# Tuning a minibinder against a RimJ/RimL N-acetyltransferase

The target was a RimJ/RimL family protein N-acetyltransferase from a Euryarchaeota archaeon.

Target sequence: MLQCTGENVTESGDWRKDSGDSRPEPALGLLVSDDLEISVPVESDAEELFSVIDANRDYLREWLPWLDDILSIDDEKSMIRNFWNNGDDSVIYVIRLNGAIVGVVSLNWLDWNNRSFGLGYWVSEDWSGRGIATKSCSRLIDHCFSDLGLHRSVIEASVHNIPSRAIAEKLGMRLEGISKDREWLYDHFTDSVMYAITQPEWLGKVNDESALDP

Starting binder: GLTIEEVIERVEERLEKYEDDPKAVEFLEEMYDLALEIKEEAENNGEDVFYVIKRYLERIFAIANKYKKSVFKEIILNTLRDIRSVKKKEN

All structures and binding effects described here were computed, and none was measured.

## N65→D/K68→N

The first candidate showed a large predicted loss against the parent, the best design so far, and had no reliable pose. From binder helix 3, N65 had hydrogen-bonded to the target backbone at L28 and G29, and K68 to that at E25. Aspartate cannot donate hydrogen bonds as an amide does, which may have mattered.

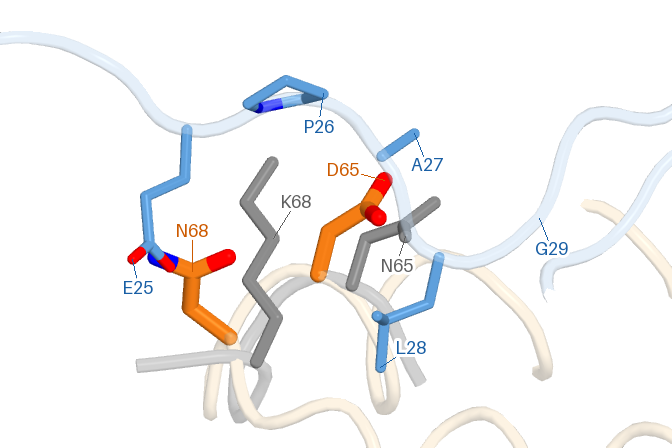
N65→D/K68→N laid onto the parent's pose near target E25 to G29, with old side chains gray, new ones orange and target residues blue. Dashes in these pictures mark polar contacts in a single prediction; some don't hold up in repeat predictions, and the text doesn't count them.

## L57→F/K69→L

Predicted affinity was much lower. In helix 3, the phenylalanine kept contact with target L31 but not D34. L69 still lay against target E25, but had no amine to hydrogen-bond to the backbone of R23.

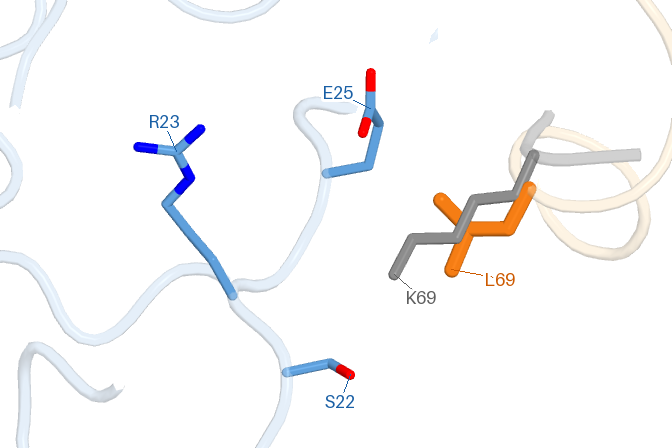
K69→L beside target S22, R23 and E25.

## K69→N/L77→E

This pair gave a large predicted loss. N69 lost the bond to target R23. In helix 4, L77 had covered the target's hydrophobic L28, V40 and V42; glutamate kept only V42 and approached the like-charged E43, a plausible reason why the pose shifted.

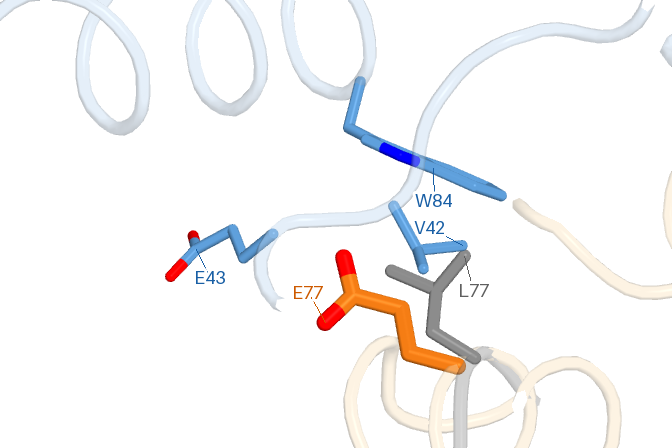
L77→E near target V42, E43 and W84, with the parent laid onto the new pose.

## E58→K/K69→R

Predicted affinity was essentially unchanged. Position 58, in helix 3, only grazed target L31 with either charge. Arginine, another long cationic donor, reproduced the contacts of K69 with the target's R23 backbone and E25.

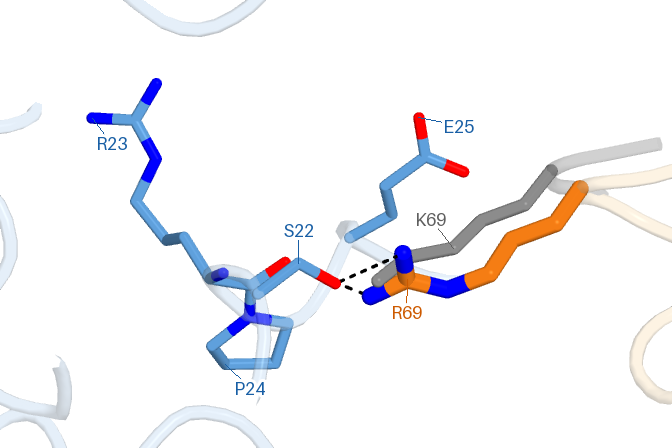
K69→R beside target S22 to E25.

## K54→H/K69→R

A large predicted loss followed. In helix 3, H54 traded the lysine's salt bridge to target D35 for a hydrogen bond to the D34 backbone. R69 kept its contacts and had just been tolerated, so K54→H was the likelier cause.

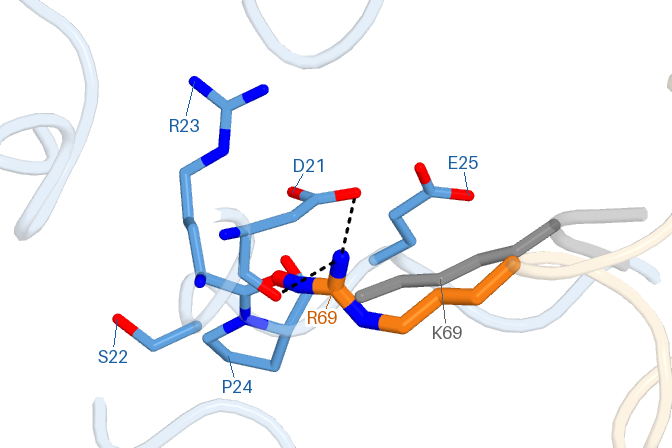
K69→R alongside target D21 to E25.

## K73→N/R84→K

The candidate had lower predicted affinity. Both sites lay in helix 4. K84 preserved the salt bridge to target E37, whereas the short N73 largely withdrew from target L28, suggesting that the lysine's aliphatic stem had been useful packing.

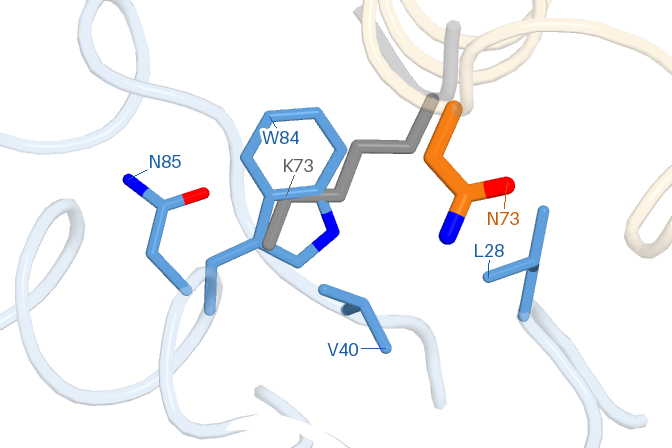
K73→N near target L28, V40, W84 and N85.

## K54→N/K87→N

Predicted affinity fell sharply. Neither asparagine held a steady contact, and the pose moved, weakening helix 4's packing on target L28 and V40. K87, in a loop, had merely brushed target N98, so losing K54's salt bridge to target D35 probably mattered more.

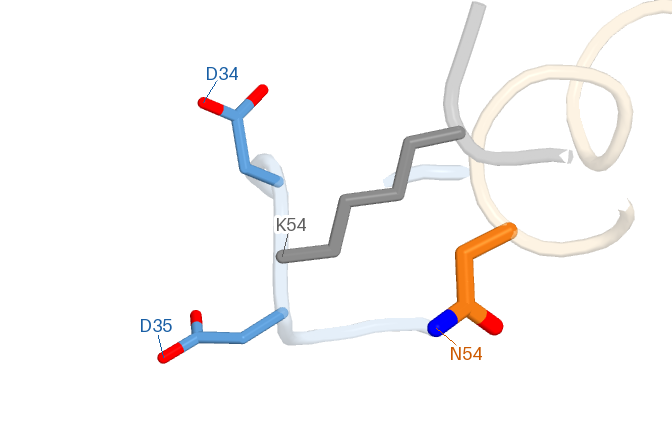
K54→N near target D34 and D35.

## N65→E/E74→K

The result was a predicted loss. E65 scarcely reached target A27 and lacked the amide's bonds to the L28 and G29 backbone. Position 74, in helix 4, gave up only a marginal contact with target V42, which pointed toward position 65 as the cause.

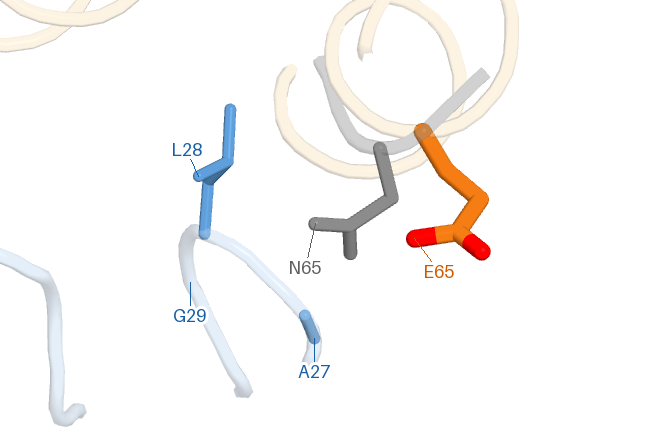
N65→E beside target A27, L28 and G29.

## F61→H/N65→Y

These mutations brought a large predicted loss and left no dependable pose. In helix 3, F61 had rested on target G29, L30, L31 and E37. A smaller, polar ring there and a bulky one replacing the N65 amide may each have disturbed the fit.

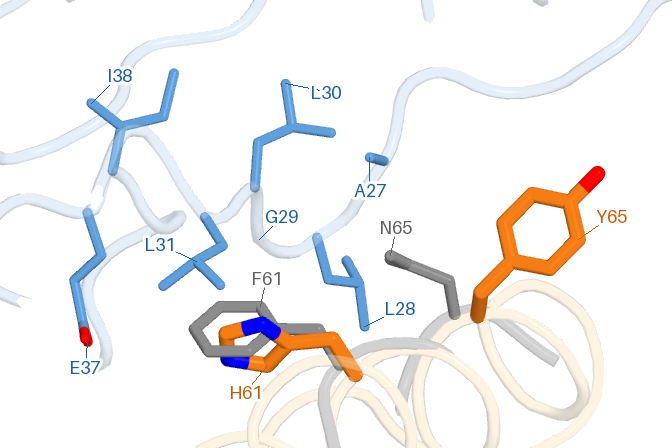
F61→H/N65→Y laid onto the parent's pose near target A27 to L31, E37 and I38.

## F61→H/K68→Y

Here too, predicted affinity was far lower. H61 hydrogen-bonded to target E37 but surrendered the packing on L30 and L31, perhaps a poor exchange. Y68 still lay against target E25 and L28, without the lysine's backbone bond.

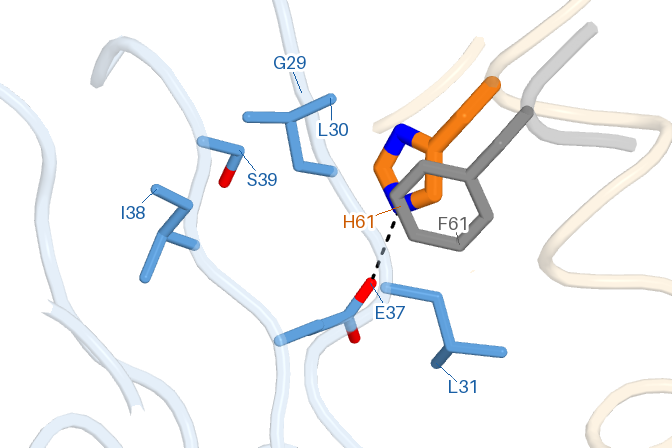
F61→H beside target G29 to L31 and E37 to S39.

## K69→L/L77→N

The predicted loss was large, and the binder could not be placed reliably. Leucine removed the donor for the target's R23 backbone, while asparagine presumably suited the hydrophobic L28, V40 and V42 poorly.

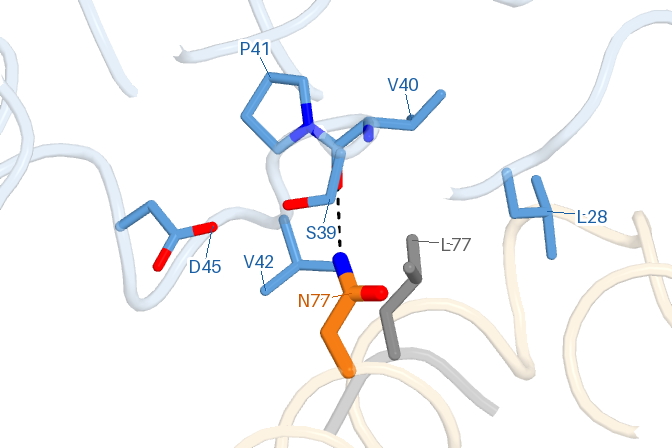
L77→N near target L28, S39 to V42 and D45.

## F61→Y/K68→A

This candidate gave a predicted gain and became the parent. Y61 packed against target G29, L30, E37 and S39, though no longer L31, and hydrogen-bonded to E37. Unlike histidine, it apparently added that bond while keeping broad aromatic coverage. A68 still touched target E25 and L28, so the lysine's backbone bond seemed dispensable.

Elsewhere, binder K73 gained a salt bridge to target E25, and binder R81 left target S44 and D45 for V42. Neither mutation was tested alone, so the gain belonged to the pair.

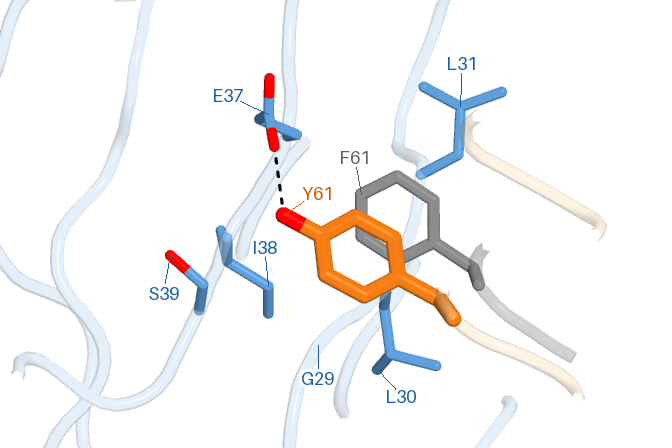
F61→Y beside target G29 to L31 and E37 to S39.

## E58→F/I76→V

Against the new parent, predicted affinity was much lower. F58 remained marginal to target L31, V76 in helix 4 still packed on target L28, and Y61 lost contact with target S39. These small changes did not explain so large an effect.

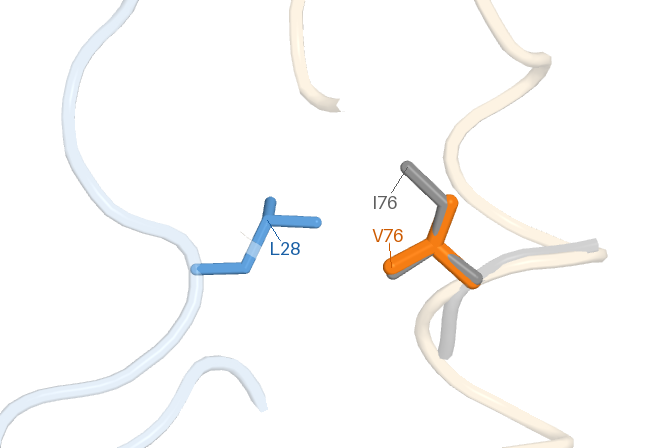
I76→V beside target L28.

## Y61→S/E74→D

A large predicted loss resulted, with no trustworthy pose. Serine kept a hydroxyl but probably lacked the reach and surface to cover target G29, L30, E37 and S39. Shortening E74, which in this parent touched target W84, may also have contributed.

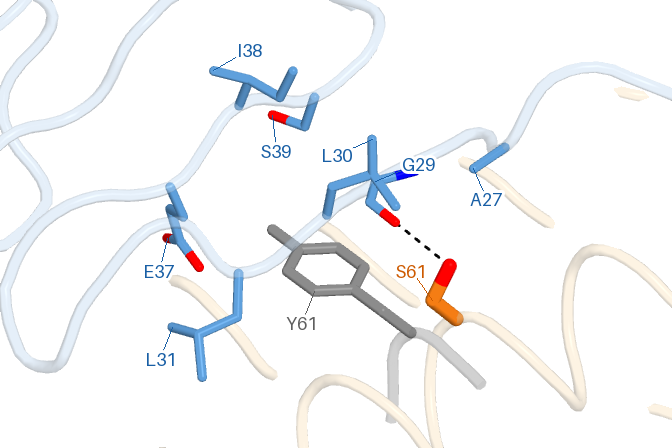
Y61→S near target A27, G29 to L31 and E37 to S39.

## N78→D/R81→Q

Predicted affinity was higher, and both helix 4 mutations were carried forward. Q81 retained the arginine's packing on target V42 and added hydrogen bonds to S44 and D45. A neutral amide may also have been more comfortable near target R96. D78 made no steady contact, whereas N78 had grazed V42. The contacts pointed to Q81, although its effect was not isolated.

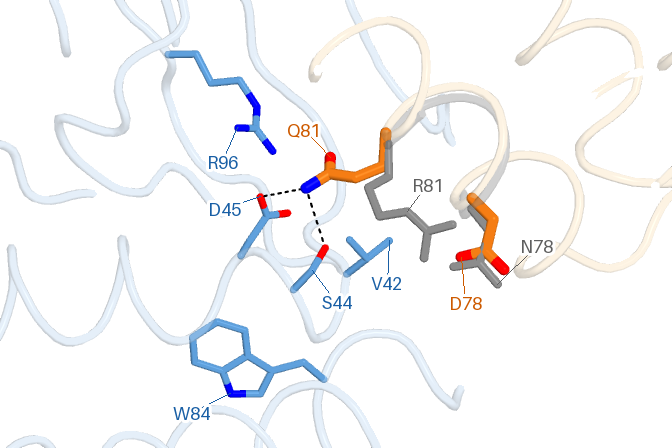
N78→D/R81→Q near target V42, S44, D45, W84 and R96.

## Y61→R/Q81→E

The candidate suffered a large predicted loss and had no well-defined pose. Arginine removed the ring that had covered target G29 and L30, and glutamate replaced an amide bonded to target D45 with a charge likely to repel it.

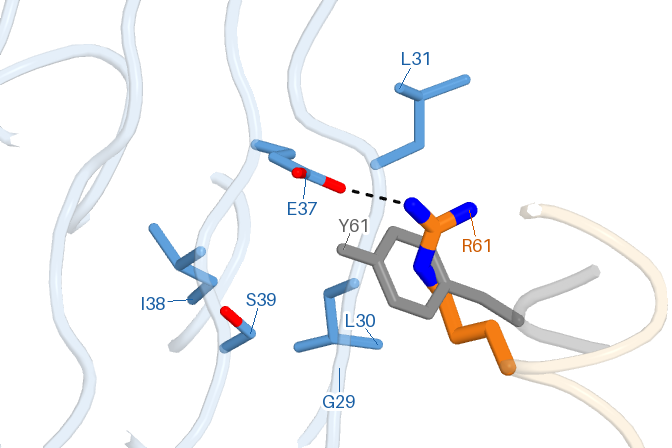
Y61→R near target G29 to L31 and E37 to S39.

## K69→L/K73→R

Predicted affinity was lower. L69 touched target E25 but again forfeited the R23 backbone bond. Despite keeping its charge, R73 lost the salt bridge to E25 and only skimmed E25, L28, V40 and N85 on the target.

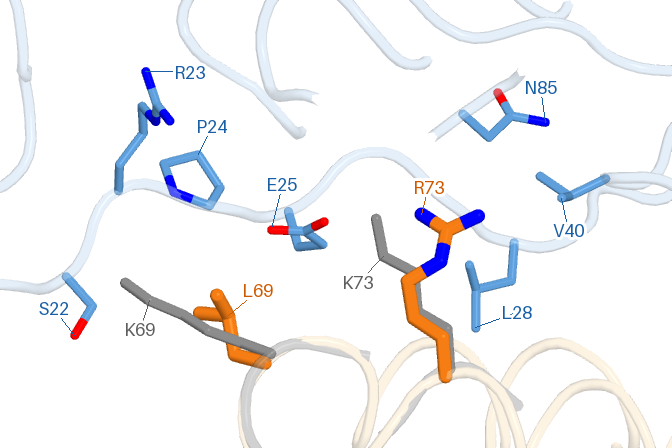
K69→L/K73→R near target S22 to E25, L28, V40 and N85.

## The final design

The best design carried F61→Y/K68→A/N78→D/R81→Q. Its predicted affinity was much higher than that of the starting binder, and its interface was modelled with confidence.

Final binder: GLTIEEVIERVEERLEKYEDDPKAVEFLEEMYDLALEIKEEAENNGEDVFYVIKRYLERIYAIANKYAKSVFKEIILDTLQDIRSVKKKEN

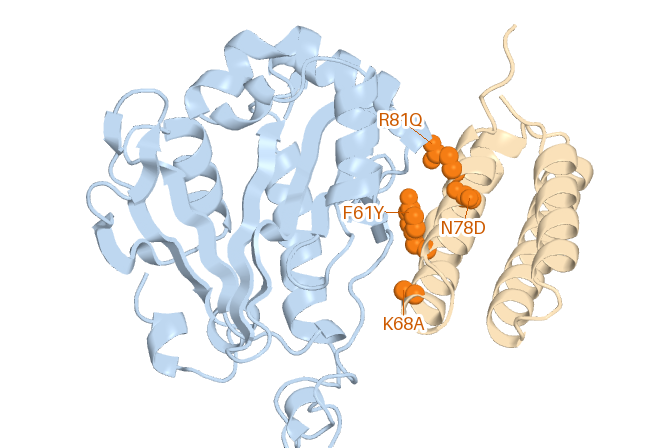
The final complex, with the target pale blue, the binder pale orange and the mutated side chains as orange spheres.

## What the target favored

The predictions favored an interface carried by binder helices 3 and 4, though paired mutations left each position's role an inference. Its core was a large aromatic at 61, preferably tyrosine, covering target G29 and L30 and bonding to E37. Hydrophobic L57 met target L31, I76 met L28, and L77 covered L28, V40 and V42.

Around this core, the favored polar groups were asparagine at 65 for the target's L28 and G29 backbone, lysine or arginine at 69 for the R23 backbone, lysine at 73 for E25, and glutamine at 81 for S44 and D45. Lysine was also preferred at 54, where it reached target D35 or N98, while alanine sufficed at 68.

The predictions argued against histidine, serine or arginine at 61, polar residues at 77, acids at 65 or 81, and losing the positive charge at 54 or 69.